# Fitting an antibody to N-carbamoyl-L-amino acid hydrolase

A lone tryptophan sits on a helix of our target, a stretch of N-carbamoyl-L-amino acid hydrolase from Gammaproteobacteria. Around it lie hydrophobic side chains from helix and strand, bordered by charged residues. The binder is an antibody Fv. Every structure and every change in binding described here is predicted by computation, and none is measured.

Target: MVEAINGARRLNCRFTGEAGHAGTVPMLHRKDALAAAAEWMVQVENLTRQRGGNLVATVGTLRCAPGAVNVIPGEVQLTLDIRARRMRR

Starting binder: VH: EVQLVESGGNLVQPGGSLRLSCEVSGFLLSRLPLSWVRQAPGQGLEWLSIISPTGATIYAESVKDRFTISRPDSKNTLYLQMNSLRAEDTGTYFCARPRGFLLLSFDVWGQGTTVTVSS VL: DIQMTQSPSSLSASVGDRVTITCQASQDVFFGVNWYQQKPGKAPKLLIYGDTKLHTGVSSKFSGSGSGTHFTLTISSLQPEDIATYYCQQGLILFTSFGGGTKVEIK

A model of the two together, with the target as the first chain:
């Protein structure tokens, strides 16, 4: 019997952009922190799946500021947990 | 093809400020993640900062309160504003393109610009 | 923080020799290691990414291997144009760090 041994790393990530009115800032001029975080999270999912094996990765929390429906986010804080699950034999 | 050319390196006193520029050609600045990486004389490489295609920024802990990466919309130019400079900031500063935003594999580099922080 | 320790710090070999450079990480490297070549007075050039993947336009004489904390770059047949300093890198953002380099010269 082989016990599982986990290696883990946790990252606290801050994406910084520039808040602005959602109806007035043109798309080309935006510094959207949530859009950047979303792209980053997609890369986490894709690279983890491509790496395969026992690697798992999770964004478990995300905070978006100011968090208003009509405001481009100027800041996102998220957590990433990365670990290698050991396979039991 | 993406090309990167740095400029603005100079001699500056401790506590001073300096702004570096990276001229980008290939009409893809708004679609590129771009990064600053430095190399102290005779030393290895150190990643400093990255700006995402959407304008969001991430900084290395060593510089997060002193350096600002920016990309003004009116130019195809990336900037690094460096404040409160220290002797350990001396080195060659490269603009570099990573392959992605999570994993920093730098596949395009500029030639570098030299910063000297000295009394 | 992940420290990348390269060895040797320098080496001298004959034309045609197989050269192996090693990189040791202080912790597991989950997404692999990149390798760069830097000639004097020039910017680094990406050779290998993700441990083993050859960057576009790079000669197949360069190969990478390893896993966990131990990684290698191999030059199958050393030539004069390969005189350079070689760097490994752990590329995960916020933890990215480079090795101290290995200077390769010809006897």
């Amino acid at each position: 019997m082989v016990e599982a041994i986990n290696g883990a790393r946790r990252l606290n990530c801050r994406f910084t952009g520039e808040a602005g009115h959602a109806g007035t800032v043109p798309m080309l001029h935006r510094k959207d922190a949530l859009a950047a975080a979303a792209e980053w999270m997609v890369q986490v999912e894709n690279l983890t799946r491509q790496r395969g094996g026992n690697l798992v990765a999770t964004v478990g929390t995300l905070r978006c500021a100011p968090g208003a429906v009509n405001v481009i986010p100027g800041e996102v804080q998220l957590t990433l947990d990365i670990r290698a699950r050991r396979m039991r034999r | 093809e993406v090309q990167l050319v740095e400029s603005g390196g100079n001699l500056v006193q401790p506590g001073g400020s300096l702004r570096l520029s990276c001229e980008v050609s290939g009409f893809l600045l708004s679609r590129l993640p771009l990064s600053w990486v430095r190399q102290a004389p005779g030393q290895g490489l150190e990643w400093l900062s990255i700006i995402s295609p959407t304008g969001a920024t991430i900084y290395a802990e060593s510089v997060k309160d002193r350096f600002t990466i920016s990309r003004p919309d009116s130019k195809n130019t990336l900037y690094l504003q460096m404040n409160s400079l220290r002797a350990e900031d001396t080195g060659t500063y490269f603009c570099a393109r990573p392959r992605g935003f999570l994993l920093l594999s730098f596949d395009v580099w500029g030639q570098g610009t030299t910063v000297t922080v000295s009394s | 923080d992940i420290q990348m320790t390269q060895s040797p710090s320098s080496l001298s070999a004959s034309v045609g020799d197989r050269v192996t450079i090693t990189c040791q990480a202080s912790q597991d490297v989950f997404f692999g290691v990149n390798w760069y070549q830097q000639k004097p007075g020039k910017a680094p050039k990406l050779l290998i990414y993700g441990d083993t993947k050859l960057h576009t336009g790079v000669s197949s004489k360069f190969s990478g291997s390893g896993s966990g904390t131990h990684f290698t770059l191999t030059i199958s047949s050393l030539q004069p144009e390969d005189i350079a300093t070689y760097y490994c890198q752990q590329g995960l953002i916020l933890f990215t760090s480079f090795g101290g380099g290995t200077k390769v010269e010809i006897k």

Binder residues are marked HC (heavy chain) or LC (light chain) and numbered sequentially along each chain; unmarked residues belong to the target. Each mutant is built on, and compared with, the template, meaning the best design so far.

## 1. LC position 50

The first mutant has arginine in place of LC Gly50, a CDR-L2 residue that grazes Arg51. Modelled with the target, it seems no different as a binder, so the template stays.

The arginine hydrogen-bonds to Gln50, but LC Asp51 loses its salt bridge with Arg51 and LC Leu92 leaves Leu11. Gain and losses may cancel.

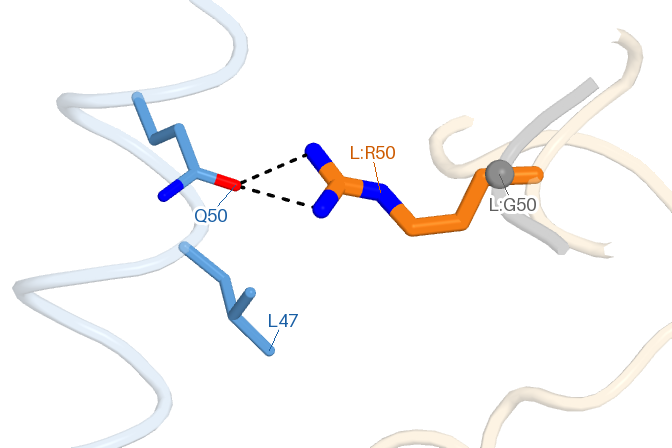
Arginine in place of LC Gly50, with Leu47 and Gln50; close-ups show old side chains gray, new ones orange and target residues blue. Throughout, dashed lines are the polar contacts of just the one model drawn; only those that persist from model to model count as bonds in the text.

## 2. LC positions 94 and 95

In CDR-L3, phenylalanine goes in place of LC Leu94, which touches Cys13, and histidine in place of LC Phe95, which rests on Arg9 and Leu11. The pair raises predicted affinity and enters the template.

LC Phe94 spans Cys13, Arg14, Phe15 and Trp40, while LC His95 keeps only Leu11. A ring bridging strand and helix is a plausible gain, though neither substitution is tested alone.

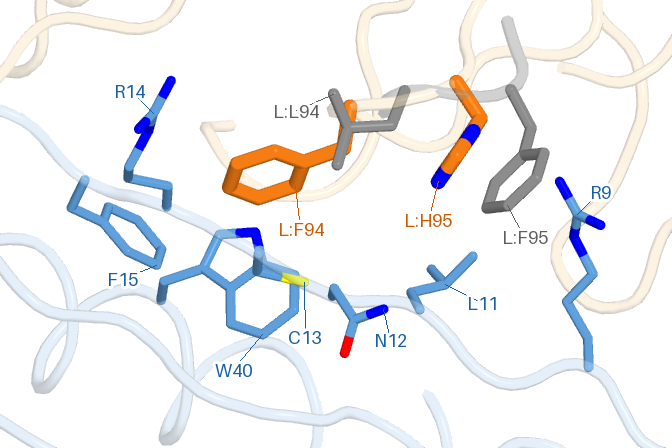
Phenylalanine at LC 94 and histidine at LC 95, with Leu11, Cys13, Phe15 and Trp40.

## 3. HC position 55

Tyrosine goes in place of HC Gly55, which lies lightly against Thr16 and Lys31 in CDR-H2. This mutant is expected to bind less avidly than the template and is dropped.

The ring lies on Lys31, and LC Asp28 gains a backbone hydrogen bond to Arg9. These added contacts do not explain the loss; perhaps the loop accommodates a bulky ring poorly.

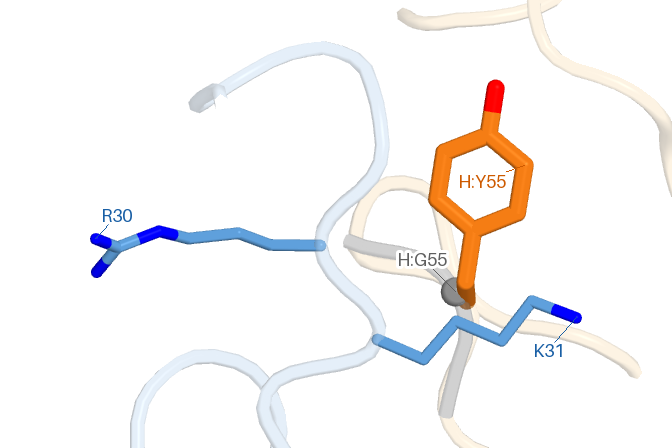
Tyrosine in place of HC Gly55, with Arg30 and Lys31.

## 4. HC position 56 and LC position 94

Here we have valine in place of HC Ala56, which skims Thr16, Asp32, Ala33 and Ala36, and arginine in place of LC Phe94, the ring against Phe15 and Trp40. The modelled mutant appears a far weaker binder and is discarded.

It cannot be placed reliably on the target. Valine may crowd a narrow space, or arginine may bring charge into a hydrophobic one.

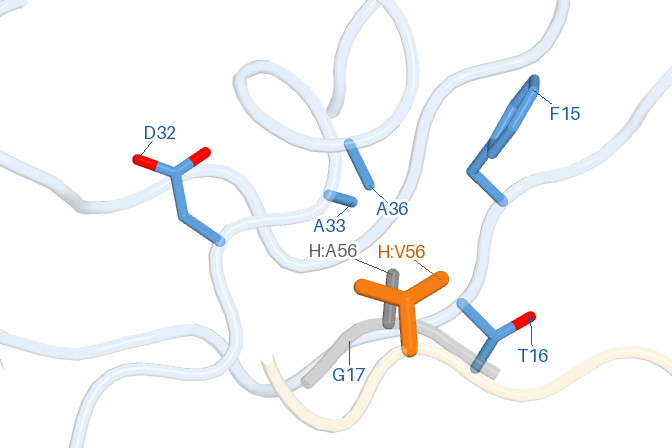
Valine in place of HC Ala56, with Thr16, Asp32, Ala33 and Ala36.

## 5. HC position 56 and LC position 93

Next comes leucine in place of HC Ala56, beside the same residues, and arginine in place of LC Ile93, which touches Trp40. Introducing them sharply lowers predicted affinity, and the template stands.

Again no trustworthy complex emerges. Both this mutant and the last enlarge HC 56 and put charge near Trp40, so we cannot separate these explanations.

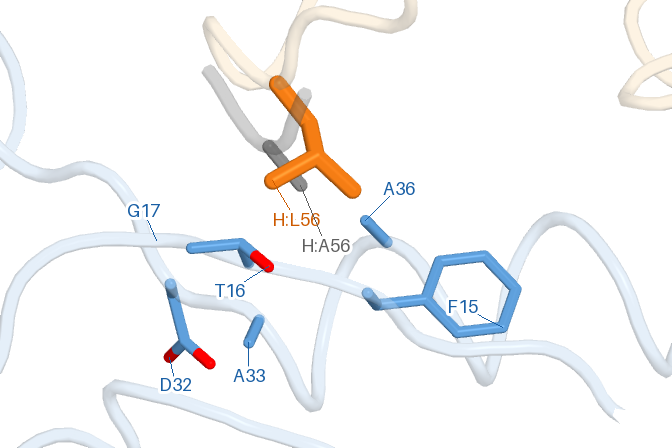
Leucine in place of HC Ala56, with Thr16, Asp32, Ala33 and Ala36.

## 6. HC positions 54, 57 and 103, and LC position 30

Serine goes in place of HC Thr54, which contacts Asp32 and Ala35; valine in place of HC Thr57, which hydrogen-bonds to Thr16; and glutamate in place of HC Leu103, which lies on Leu47. Isoleucine stands in place of LC Phe30, whose ring meets Arg9, Leu55, Ile82 and Arg83. We expect less avid binding than the template's, and nothing is kept.

HC Ser54 still bonds to the target backbone. HC Val57, lacking a hydroxyl, keeps only its backbone bond, HC Glu103 scarcely reaches Leu47, and LC Ile30 loses both arginines. Any of these losses could contribute.

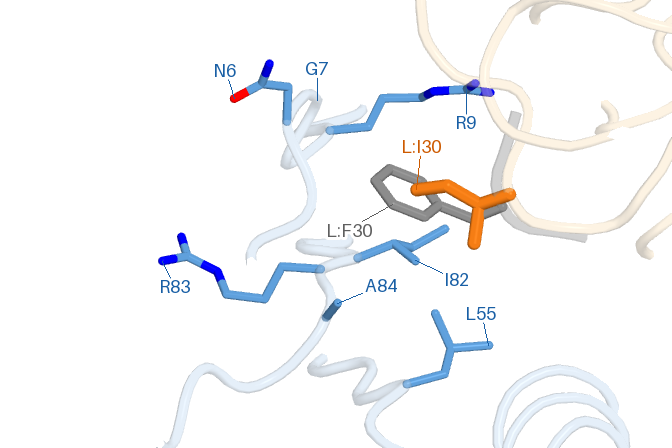
Isoleucine in place of LC Phe30, with Arg9, Leu55, Ile82 and Arg83.

## 7. HC position 55 and LC position 27

This mutant has glutamate in place of HC Gly55, near Thr16 and Lys31, and tyrosine in place of LC Gln27, which hydrogen-bonds to Arg9. In the model it seems about as good a binder, so the template is unchanged.

The glutamate leans on Lys31 without a salt bridge, and the tyrosine finds no lasting contact. Either both matter little or their effects offset.

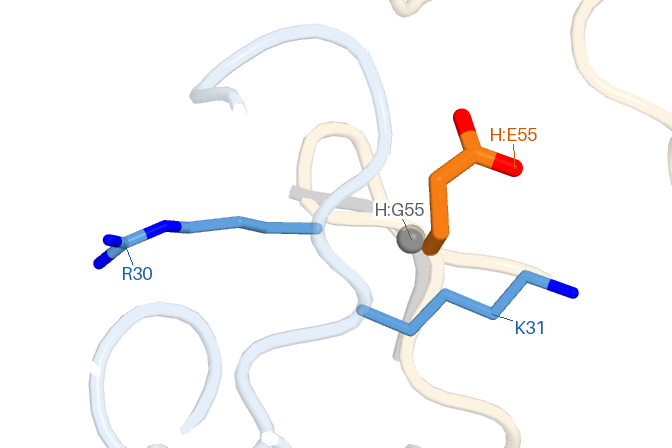
Glutamate in place of HC Gly55, with Arg30 and Lys31.

## 8. HC position 54 and LC positions 30, 31 and 94

Isoleucine goes in place of HC Thr54, which bonds to the Asp32 backbone, and tyrosine in place of LC Phe30, on Leu55 and Ile82. Leucine goes in place of both LC Phe31, which covers Leu47, Thr48, Leu55 and Ile82, and LC Phe94, against Phe15 and Trp40. Together they lower predicted affinity and are set aside.

LC Tyr30 adds a hydrogen bond to the Gly7 backbone, but HC Ile54 loses the bond to Asp32. LC Leu31 now packs only against Ile82, and LC Leu94 only against Cys13. Reduced hydrophobic coverage probably contributes.

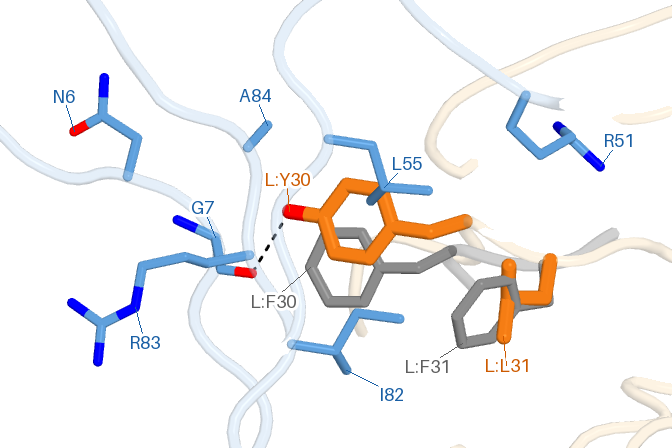
Tyrosine at LC 30 and leucine at LC 31, with Gly7, Arg51, Leu55 and Ile82.

## 9. HC position 56

Now glycine goes in place of HC Ala56, whose contacts with Thr16, Asp32, Ala33 and Ala36 are faint. The mutant is predicted to bind more avidly and becomes the template.

No new contact appears. Removing the methyl group may relieve crowding or free the backbone, which would also fit the valine and leucine mutants.

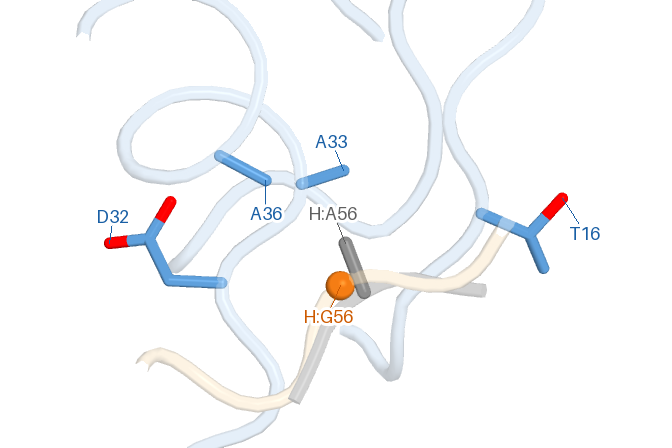
Glycine in place of HC Ala56, with Thr16, Asp32, Ala33 and Ala36.

## 10. HC positions 52 and 54

We put phenylalanine in place of HC Ser52, which brushes Ala36 and Glu39, and serine in place of HC Thr54, which contacts Asp32, Ala35 and Ala36. The modelled mutant seems a stronger binder, and both substitutions carry forward.

HC Phe52 settles against Phe15, Ala36 and Trp40, while HC Phe101 leaves Phe15 and Ala36 and gains Gln43. HC Ser54 keeps the backbone bonds and adds a hydrogen bond to Glu39. Both ring burial and polar bonding may help.

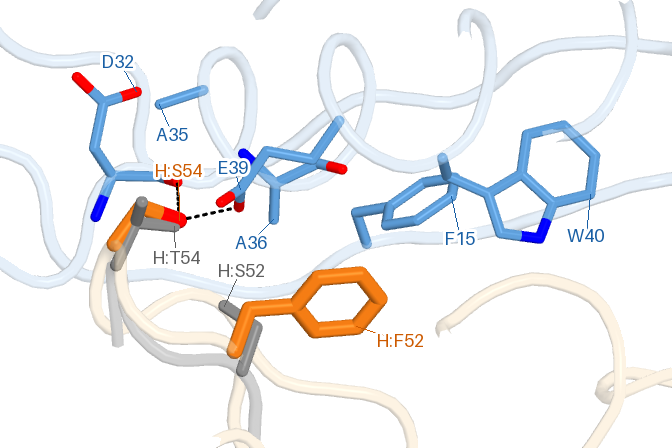
Phenylalanine at HC 52 and serine at HC 54, with Phe15, Asp32, Ala36, Glu39 and Trp40.

## 11. LC positions 51 and 92

Lysine goes in place of LC Asp51, the salt-bridge partner of Arg51, and arginine in place of LC Leu92, which touches Leu11. The substitutions reduce computed affinity and are not retained.

The salt bridge vanishes, and LC Arg92 sits close to Arg9. Although LC Ile93 gains contacts, positive charge probably suits this arginine-lined region poorly at these positions.

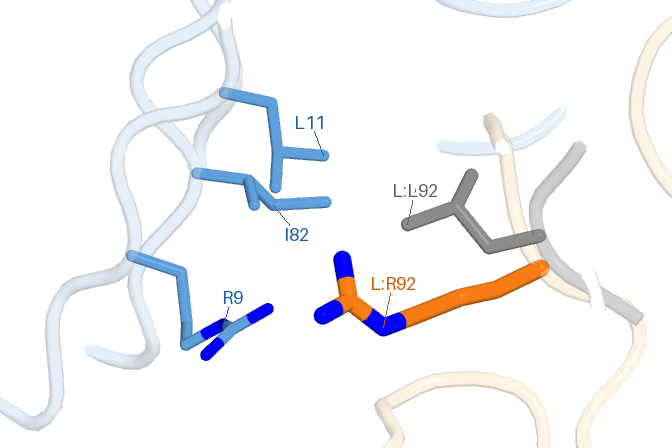
Arginine in place of LC Leu92, with Arg9, Leu11 and Ile82.

## 12. LC position 30

Tyrosine alone goes in place of LC Phe30, which meets Arg9, Leu55, Ile82 and Arg83. Binding is expected to be about as avid as before, and the template stays.

The tyrosine keeps Leu55, Ile82 and the backbone hydrogen bond to Arg51, but leaves Arg9 and Arg83. This suggests the other substitutions caused the loss in mutant 8.

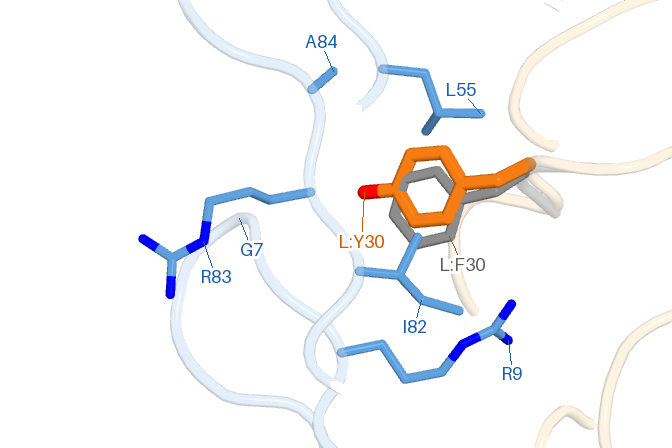
Tyrosine in place of LC Phe30, with Arg9, Leu55, Ile82 and Arg83.

## 13. HC position 58

Here tryptophan goes in place of HC Ile58, which rests on Phe15. Modelled in the complex, the mutant looks a much weaker binder and is dropped.

The indole lies on Arg14 instead, and LC Phe94 loses its own contact there. The large ring may disturb packing along this strand.

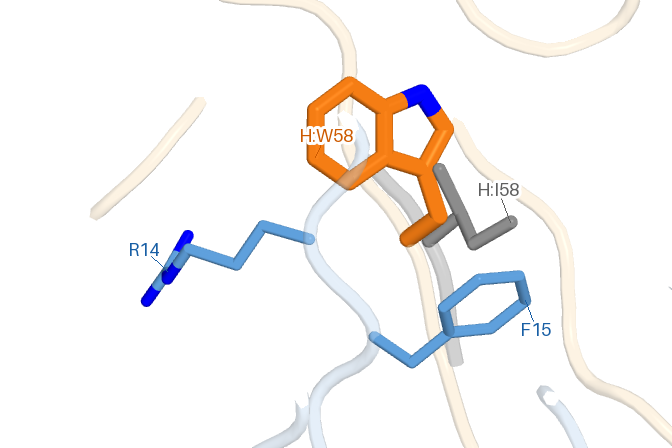
Tryptophan in place of HC Ile58, with Arg14 and Phe15.

## 14. LC positions 28 and 30

Asparagine goes in place of LC Asp28, which makes a backbone hydrogen bond to Arg9, and arginine in place of LC Phe30, on Leu55 and Ile82. Predicted affinity holds roughly level, so the template stands.

LC Asn28 only grazes Arg9. LC Arg30 bonds to the Gly7 backbone and preserves the contacts with Arg51, Leu55 and Ile82. Its long aliphatic stem apparently can stand in for a ring.

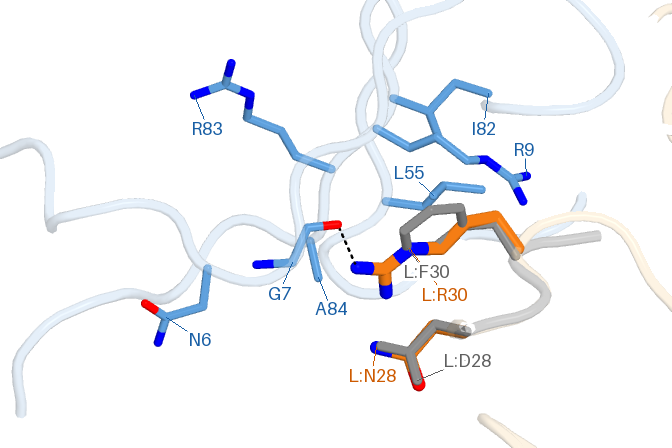
Arginine at LC 30 and asparagine at LC 28, with Gly7, Arg9, Leu55 and Ile82.

## 15. HC positions 54 and 55

This mutant has arginine in place of HC Ser54, which hydrogen-bonds to Asp32, Ala36 and Glu39, and alanine in place of HC Gly55, which skims Lys31 and its neighbours. We expect far less avid binding, and neither is kept.

HC Arg54 forms a salt bridge with Glu39 but gives up the bonds to the target backbone; HC Ala55 touches Lys31. The ion pair may be poor compensation for those closely fitted hydrogen bonds.

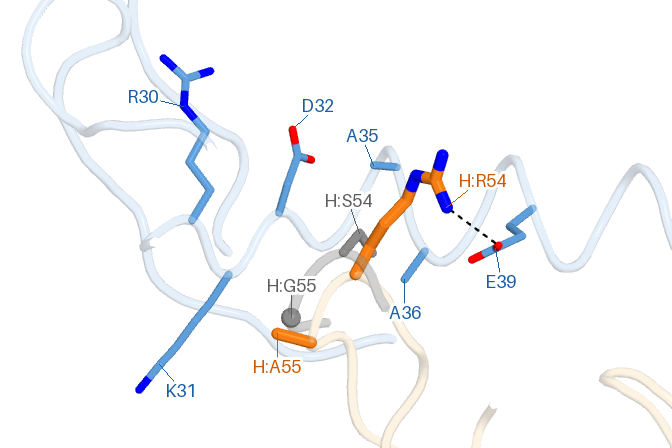
Arginine at HC 54 and alanine at HC 55, with Lys31, Asp32, Ala36 and Glu39.

## 16. HC positions 53 and 100

Arginine goes in place of HC Pro53, which brushes Glu39, and proline in place of HC Gly100, a CDR-H3 residue grazing Gln43. The modelled mutant appears a stronger binder and takes over as template.

The contacts explain little: the arginine hardly reaches Glu39, and the proline makes no stable contact. Charge attraction or a stiffer CDR-H3 might be responsible.

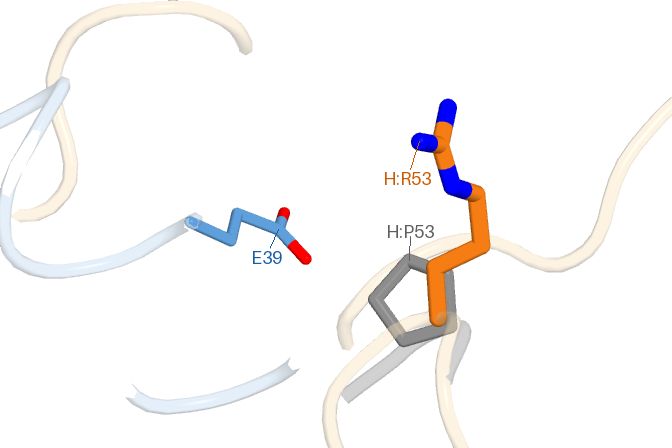
Arginine in place of HC Pro53, with Glu39.

## 17. HC positions 53 and 104

Serine goes in place of HC Arg53, near Glu39, and phenylalanine in place of HC Leu104, which lies on Leu47. Introducing them leaves predicted affinity about the same, and the template stays.

The serine hydrogen-bonds to Glu39, while the phenylalanine has no persistent contact. Arginine therefore seems replaceable at HC 53.

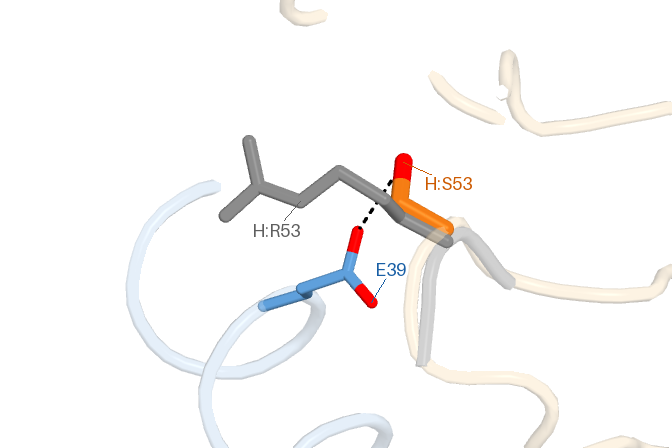
Serine in place of HC Arg53, with Glu39.

## 18. HC positions 58, 99, 102 and 104

Alanine goes in place of HC Ile58, on Phe15, and leucine in place of HC Arg99, which has no regular target contact. Asparagine goes in place of HC Leu102, which contacts Gln43 and Leu47, and serine in place of HC Leu104, also on Leu47. The mutant is expected to bind more avidly and becomes the template.

HC Asn102 keeps Leu47, HC Ala58 and HC Ser104 make only glancing contacts, and HC Leu99 stays clear. Backbone hydrogen bonds appear from HC Arg53 to Glu39 and from HC Leu103 to Gln43. The loops may seat better, but no single substitution can be credited.

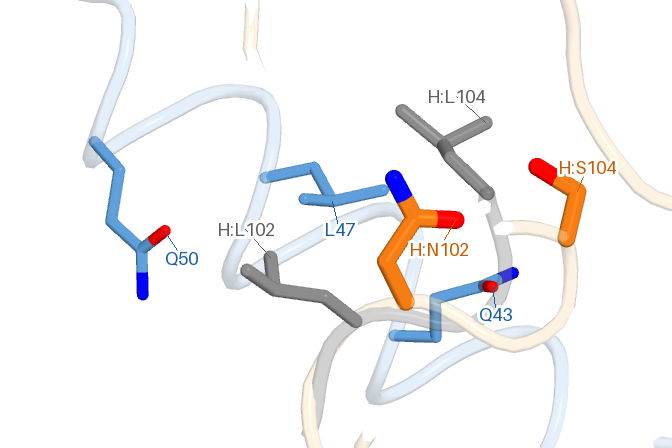
Asparagine at HC 102 and serine at HC 104, with Gln43, Leu47 and Gln50.

## What this target asks of a binder

Mutant 18 is the best design overall, combining the substitutions of mutants 2, 9, 10, 16 and 18. Its interface is modelled with confidence, and it is predicted to bind far better than the starting binder.

Final binder: VH: EVQLVESGGNLVQPGGSLRLSCEVSGFLLSRLPLSWVRQAPGQGLEWLSIIFRSGGTAYAESVKDRFTISRPDSKNTLYLQMNSLRAEDTGTYFCARPLPFNLSSFDVWGQGTTVTVSS VL: DIQMTQSPSSLSASVGDRVTITCQASQDVFFGVNWYQQKPGKAPKLLIYGDTKLHTGVSSKFSGSGSGTHFTLTISSLQPEDIATYYCQQGLIFHTSFGGGTKVEIK

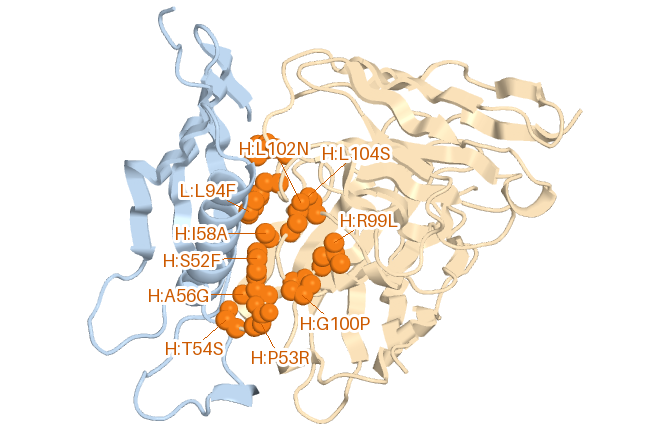
The final complex, with the target pale blue, the binder pale orange and side chains that differ from the start as orange spheres.

The predictions favor aromatic rings at HC 52 and LC 94 against Phe15 and Trp40, with HC Leu103 alongside. LC Phe31 covers the hydrophobic patch around Leu47, Leu55 and Ile82, while neighbouring LC 30 accepts phenylalanine, tyrosine or arginine.

Around this core, they favor small hydroxyl-bearing residues at HC 54 and HC 57, bonding to the target backbone at Asp32, Ala36 and Thr16, and glycine at HC 56. In the final model, LC Asp51 pairs with Arg51 and HC Arg53 with Glu39, though serine appears tolerated at HC 53.

The clearest things to avoid are tyrosine at HC 55 and tryptophan at HC 58. On evidence from combined substitutions only, the predictions also disfavor larger residues at HC 56, arginine at HC 54, and positive charge at LC 51 or LC 92 to 94.